# Editing a nanobody against a putative helicase

Our target is a putative helicase from a viral metagenome: MRGIVVSPRAYKPTQMPRMWDEEMAVNHSIEAEEGVLGCLLLDWMQAEPEKVTRVMVSLKPKHFYREKNRWVYDACQALYKGGHPIDQVTVTHELEKQGKLEAVGGAAYLSHILSISTVPLNVEHYARIIRDCYNERRNGH

Our starting nanobody, numbered sequentially along its chain, is: DVQLQASGGGSVQAGGSLRLSCVASQNIFGNHLTGWYRQVPGSQRERVALIALGRIFYAGSVEGRFTISRDNAKNSIYLQMNNLKPEDSAVYYCRALSETDYWGQGTQVTVSS

Predicted complex (target, then binder):
Amino acid sequence: MRGIVVSPRAYKPTQMPRMWDEEMAVNHSIEAEEGVLGCLLLDWMQAEPEKVTRVMVSLKPKHFYREKNRWVYDACQALYKGGHPIDQVTVTHELEKQGKLEAVGGAAYLSHILSISTVPLNVEHYARIIRDCYNERRNGH
Amino acid sequence: DVQLQASGGGSVQAGGSLRLSCVASQNIFGNHLTGWYRQVPGSQRERVALIALGRIFYAGSVEGRFTISRDNAKNSIYLQMNNLKPEDSAVYYCRALSETDYWGQGTQVTVSS
Repeated sequence: MRGIVVSPRAYKPTQMPRMWDEEMAVNHSIEAEEGVLGCLLLDWMQAEPEKVTRVMVSLKPKHFYREKNRWVYDACQALYKGGHPIDQVTVTHELEKQGKLEAVGGAAYLSHILSISTVPLNVEHYARIIRDCYNERRNGH
Repeated sequence: DVQLQASGGGSVQAGGSLRLSCVASQNIFGNHLTGWYRQVPGSQRERVALIALGRIFYAGSVEGRFTISRDNAKNSIYLQMNNLKPEDSAVYYCRALSETDYWGQGTQVTVSS
């Protein structure tokens, strides 16, 4: 009795209920999220405050996919609404005040974001990617 | 409907002072980007002094001579301009940037030698 050579060309995966696994890159971008946060944490002396203001008024914490990024951005929003400067020191303090500092991975997480950022990029472009991804998630994926 | 009304421009000799005022018809200056820009004919509008993101920004050419201030109770911002120079001559515009971008109509500043 002998085995049959089975051709793999007709593989039919059971319909995976996890179709989102194959399209996850379309419905979020961690690089865009870290890009916005990096722009906000950098020294504003050479930033374009008009562009950042447009981001702060249009982008909301709920648009972020990664929960720790959402909490960091929420701290930035609190500082913005209070009329306070946004930087690594002020955001660390605000996260501590909100009881979220350890949950985001401590001040080390903010240092990580800064270490992968160099010069403020077009923060509005990153914000648009974040919003587009949020809209994809909300519209049925 | 929100309107910004700029005033306080005029003619002055070099070394003189002027104080610009910008009054909003509603309370819109809050914590949003607000401040003063200027434009010479044929050039792009440039930043002069801004209050934004918890900080105050001055153009390098005016730092030490100009002071921006905000009075939210009066729905107003101001630009105190000291030691004026002929190169400060321009139309000065006030701005409030939030979800909507509001501009004043401008006030002419002319500094003669």

Every structure and binding outcome here is a computed prediction, untested by experiment.

## Round 1: L97P

For the L97P variant, predicted affinity declines sharply. In the parent, our best design so far, L97 of CDR3 rests against E50, T53 and R54 on a target helix. With proline, the nanobody cannot be placed with any confidence. Proline has less reach and restricts the backbone, and either could unsettle this loop. We keep leucine.

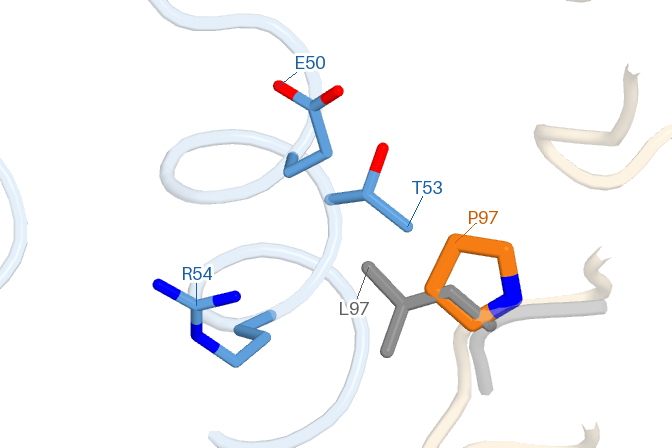
L97P beside target E50, T53 and R54, with the old side chain gray, the new one orange and target residues blue. Only one of the repeated predictions is pictured each time, with dashes for its possible hydrogen bonds; only those that persist from model to model count as bonds in the text.

## Round 2: R55N

I'd call R55N a loser for predicted binding. R55, in CDR2, lies against target W44 and P85 and forms a salt bridge with D87. Asparagine only grazes target M45, and the binder's F57 loses its contact with target W44. A short, neutral side chain probably cannot replace arginine's reach and charge, so the parent stays.

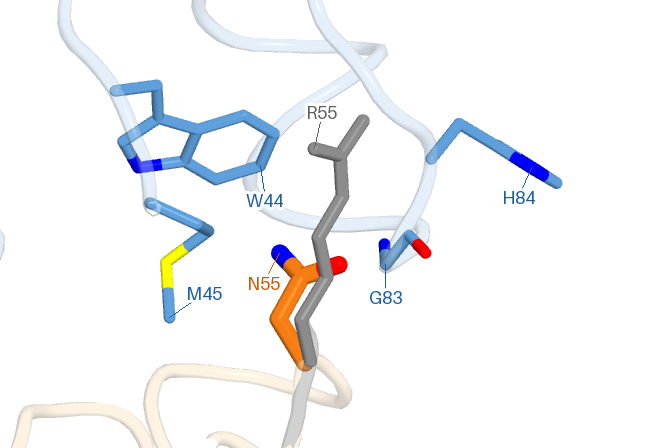
R55N near target W44, M45, G83 and H84, with the old binder laid onto the new pose.

## Round 3: L53F

Our model estimates that L53F leaves binding about the same. This CDR2 leucine touches target W44, P49, V52 and Y80. Phenylalanine keeps V52 and Y80 and trades the others for M45, T53, M56 and I86. There seems to be room for a ring, but no clear reward for it, and we don't carry it forward.

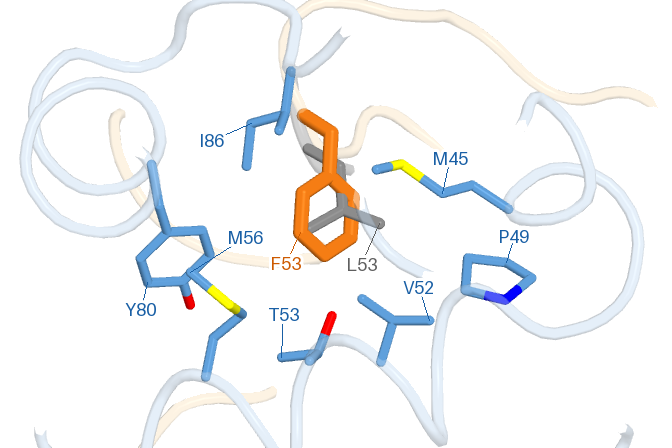
L53F among target M45, P49, V52, T53, M56, Y80 and I86.

## Round 4: L33N

With L33N, computed affinity falls steeply. The CDR1 leucine sits against target P49, E50 and T53, while the asparagine variant has no reliable bound arrangement. These side chains are similar in size, so I suspect polarity: burying an amide is costly unless it finds hydrogen-bond partners. L33 stays.

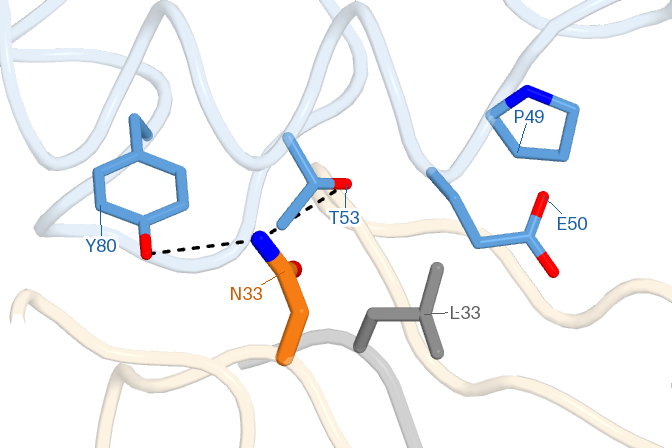
L33N with target P49, E50, T53 and Y80.

## Round 5: L97Y

I'd call L97Y a heavy loser in the prediction. Tyrosine keeps target R54 and reaches V57, but gives up E50 and T53. The nanobody shifts, and its N31 and H32 lose their hydrogen bonds to the target's K81 backbone and Y80, respectively. The ring may be too bulky to sit where leucine does, and we leave it behind.

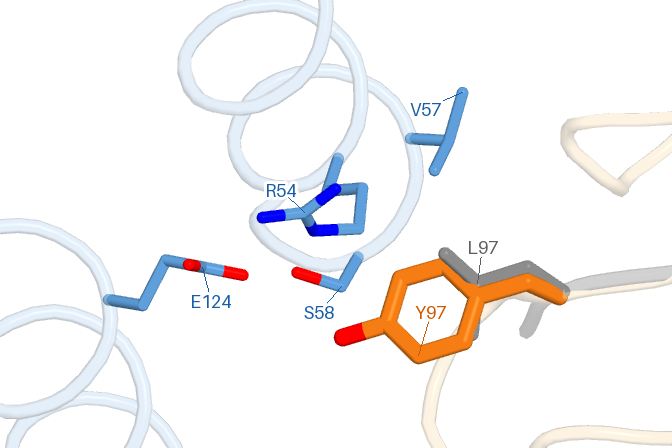
L97Y near target R54, V57, S58 and E124, with the old binder laid onto the new pose.

## Round 6: R55F

Our model estimates that R55F diminishes binding. The ring lies against target H84 and P85, but the D87 salt bridge and the W44 contact disappear, and the binder moves. As with asparagine, losing the long, charged side chain is a plausible cost. We keep arginine.

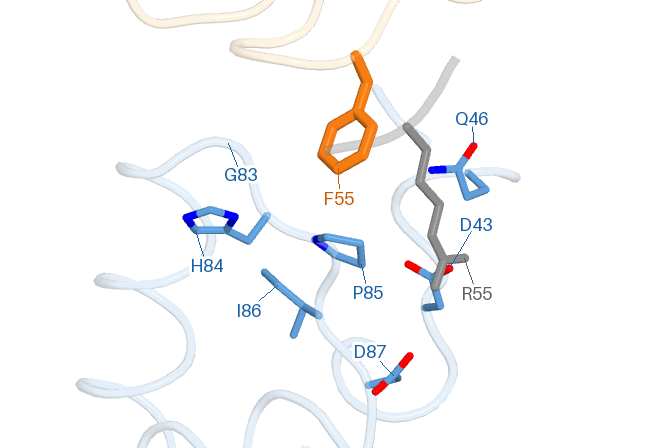
R55F with target D43, Q46 and the stretch from G83 to D87.

## Round 7: L97M

For the L97M variant, expected affinity declines. Methionine still meets target T53 and R54, but no longer E50. The penalty is milder than with proline or tyrosine, perhaps because a flexible, nonpolar chain partly imitates leucine without matching its branched shape. The parent is unchanged.

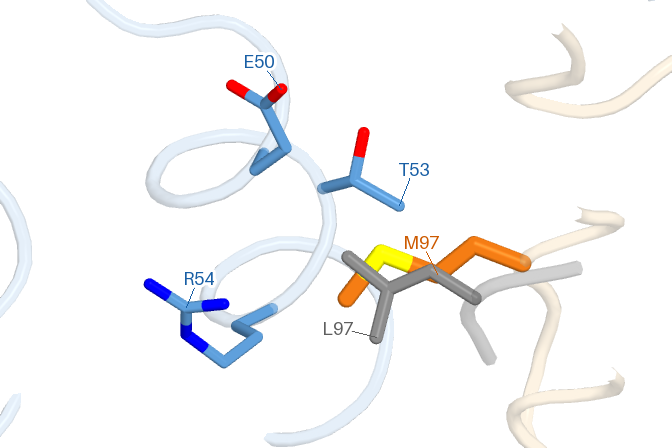
L97M beside target E50, T53 and R54.

## Round 8: L33V

I'd call L33V a big loser for modelled binding. Valine holds on to target P49 but lets go of E50 and T53. New hydrogen bonds elsewhere, from binder R47 and G54 to the target backbone, don't make up the difference. Being nonpolar is apparently not enough here without leucine's reach, so we retain L33.

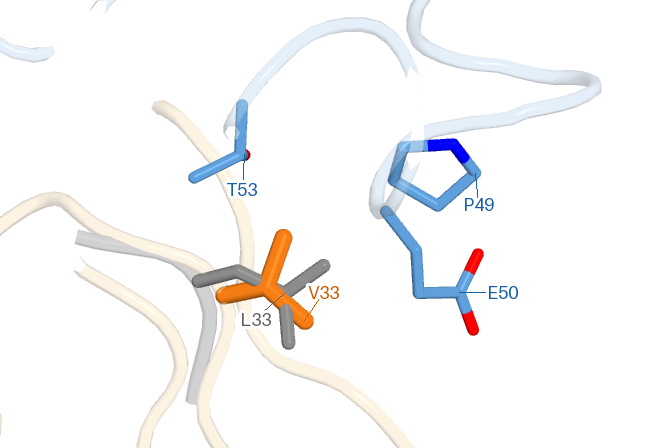
L33V beside target P49, E50 and T53.

## Round 9: G54T

Our model estimates that G54T makes little difference to binding. This CDR2 glycine only brushes target G83, H84 and P85, and threonine likewise just brushes G82 and G83. Elsewhere, binder R47 and L50 gain contact with target P49, while the losses include binder R55's salt bridge. These changes may roughly cancel, and we stay with glycine.

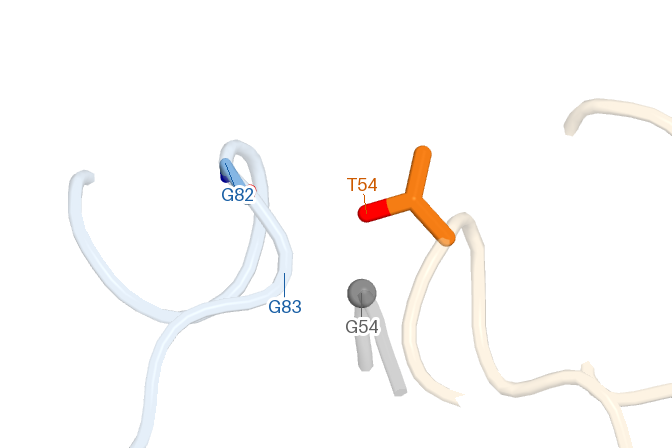
G54T near target G82 and G83, with the old binder laid onto the new pose.

## Round 10: R95G

For the R95G variant, predicted affinity drops. R95, in CDR3, sits near the target's R54, so you might expect relief from removing a like charge. But glycine makes no lasting contact, and the nanobody docks differently. The local contacts don't explain the loss; perhaps arginine supports the loop's shape. We keep it.

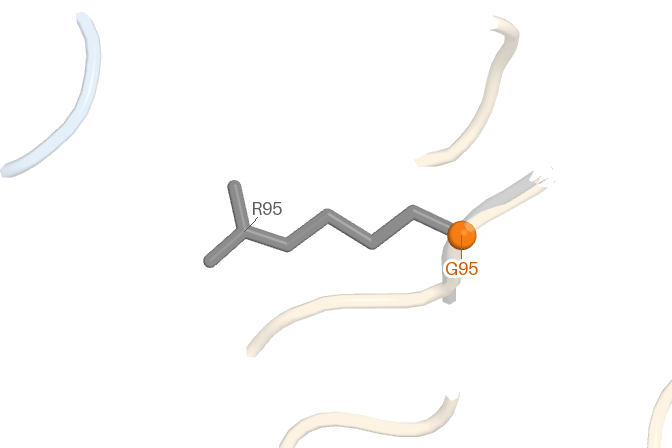
R95G with the old binder laid onto the new pose and no target residue near enough to draw.

## Round 11: N31T

I'd call N31T neutral for predicted binding. N31, in CDR1, touches target K81 and hydrogen-bonds to its backbone. Threonine merely skims the target from Y80 to G83. Losing that bond at no evident cost suggests that it contributes little, and we continue with the same parent.

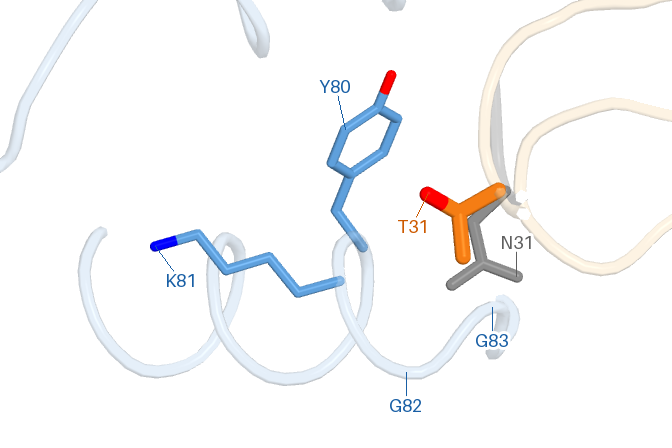
N31T beside target Y80, K81, G82 and G83.

## Round 12: L53N

Our model estimates that L53N boosts binding. Where leucine makes nonpolar contacts, asparagine hydrogen-bonds to the backbone of target L79, Y80 and H84 and nestles against Y80, G83 and H84. A target helix ends here, and helix ends often leave backbone groups free to pair with an amide, which may explain the gain.

Binder R47 also gains a salt bridge to target E48 and a hydrogen bond to the A47 backbone, although binder N31 and H32 lose their hydrogen bonds. This variant becomes the parent.

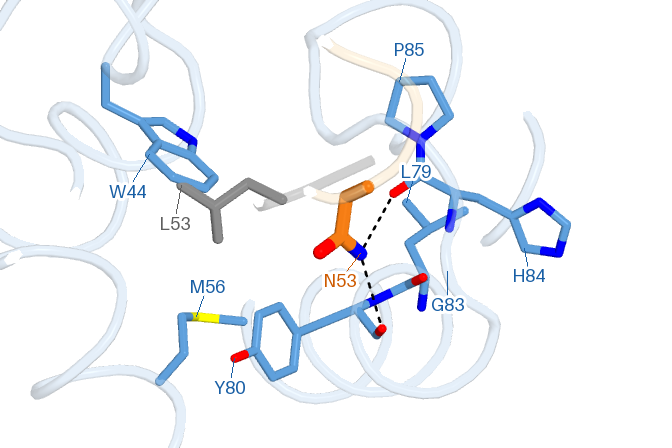
L53N among target W44, M56, L79, Y80, G83, H84 and P85.

## Round 13: A52V

With A52V added, computed affinity improves. The CDR2 alanine touches only target M45, whereas valine spans M45 and Y80, plausibly filling a small nonpolar gap. Binder H32 regains its hydrogen bond to target Y80 and settles against Y80 and V57, while binder N53 gives up its bond to the target's H84 backbone. Our parent now carries both L53N and A52V.

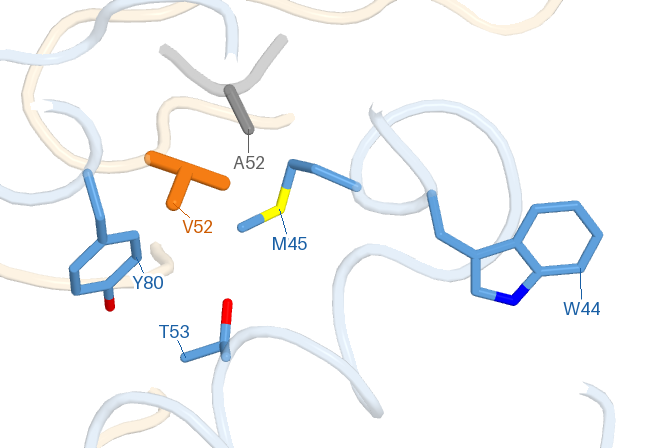
A52V with target W44, M45, T53 and Y80.

## Round 14: L33I

I'd call L33I a severe loser for predicted binding. Isoleucine keeps target E50 and T53 but misses P49, and binder R47 loses its salt bridge to target E48. Isoleucine has leucine's atoms with the branch moved toward the backbone, so this site seems to demand a precise shape. Leucine stays.

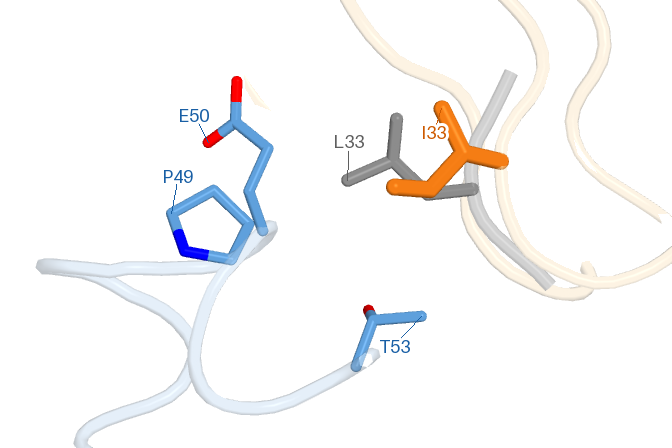
L33I beside target P49, E50 and T53.

## Round 15: N53D

Our model estimates that N53D greatly diminishes binding. In the parent, N53 touches target Y80 and K81, hydrogen-bonds to the Y80 backbone, and pairs backbone to backbone with G83. Aspartate retains only the packing against Y80. Its charged side chain cannot donate a hydrogen bond, which likely makes it a poor neighbour for backbone carbonyls. We keep asparagine.

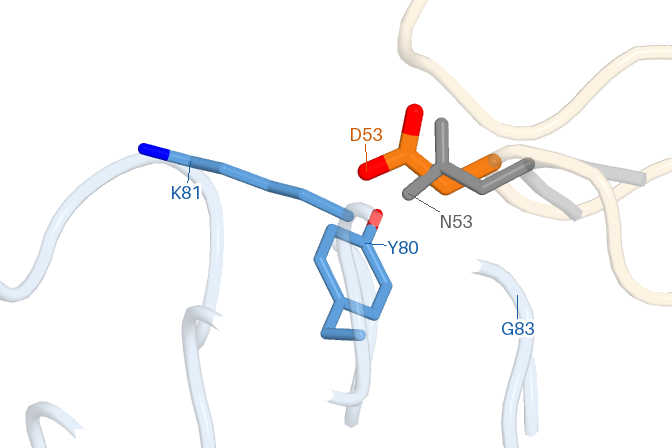
N53D beside target Y80, K81 and G83.

## Round 16: V52F

For the binder's V52F variant, modelled affinity declines steeply. Phenylalanine keeps target M45 but meets P49 instead of Y80. Binder L50 loses its own contact with P49, and binder N53 loses its hydrogen bond to the target's Y80 backbone. I read this as overfilling a space that suits valine, which we retain.

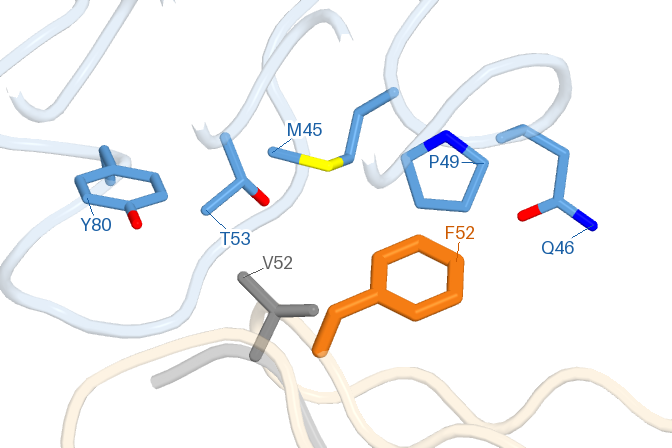
V52F among target M45, Q46, P49, T53 and Y80.

## Round 17: N53G

I'd call N53G a loser for computed binding. Glycine lacks asparagine's hydrogen bonds and scarcely reaches target Y80, which also slips away from binder V52. The loss is smaller than with aspartate, suggesting that an empty space costs less here than a misplaced charge. The parent stands.

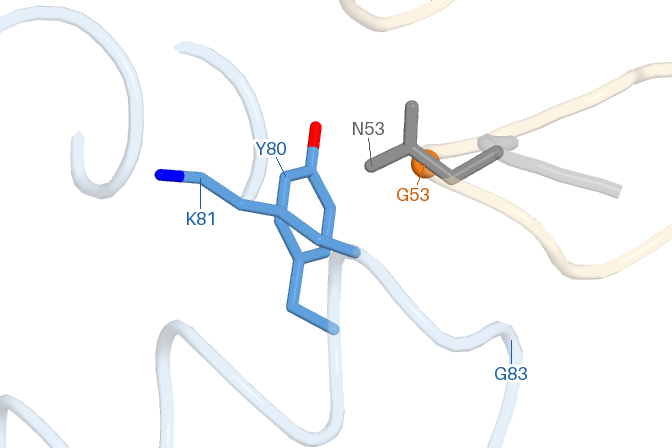
N53G beside target Y80, K81 and G83.

## Round 18: R55F

Our model estimates that R55F weakens binding in this parent too. R55 now forms its salt bridge with target D43 and lies against G83 and P85. Phenylalanine keeps that packing and adds H84, but loses the bridge, while binder N53 loses its backbone bond to target G83. Again, a ring seems a poor exchange for the charge, and arginine stays.

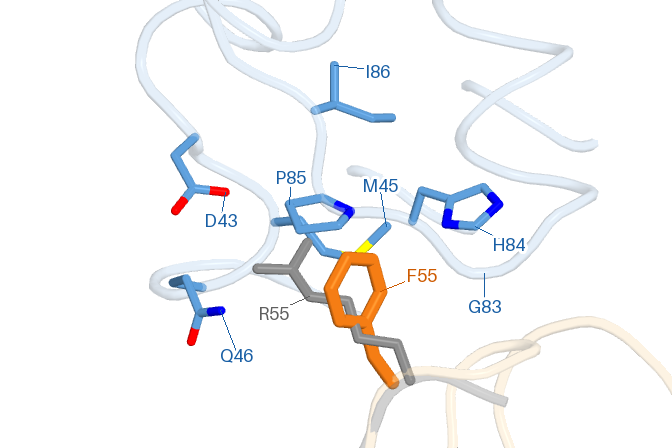
R55F with target D43, M45, Q46 and the stretch from G83 to I86.

## A52V and L53N together

The best design carries A52V and L53N. Its interface is confidently modelled, and it is predicted to bind far better than the starting nanobody.

Here is its sequence: DVQLQASGGGSVQAGGSLRLSCVASQNIFGNHLTGWYRQVPGSQRERVALIVNGRIFYAGSVEGRFTISRDNAKNSIYLQMNNLKPEDSAVYYCRALSETDYWGQGTQVTVSS

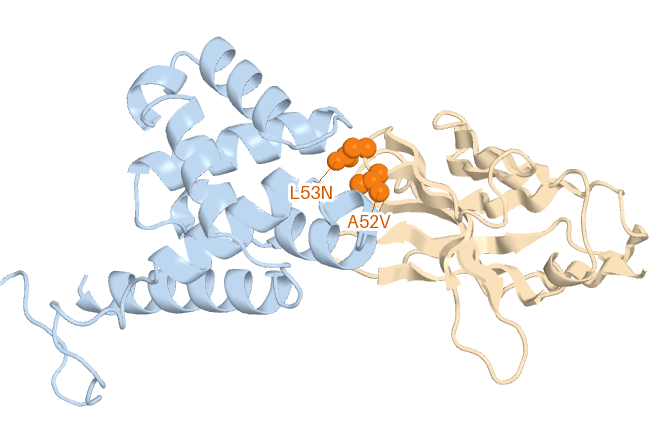
The final complex, with the target pale blue, the binder pale orange and the side chains changed by A52V and L53N as orange spheres.

So what does this target want? Against its helical surface from P49 to R54, the predictions favor leucine at binder positions 33 and 97, where even close substitutes lose ground. In CDR2, they favor a modest nonpolar side chain at 52, meeting target M45 and Y80; a neutral hydrogen-bond donor at 53, facing the target backbone around Y80; and arginine at 55, within reach of a target aspartate.

They also favor keeping binder R95, despite the nearby like charge, while binder positions 31 and 54 tolerate threonine without benefit. Binder H32 bonds to target Y80, and framework Y37 and R47 engage target E50, though no edit tests them directly.

For predicted binding, avoid reshaping either leucine, putting a bulky ring at 52, placing a negative charge or glycine at 53, or removing the positive charge at 55.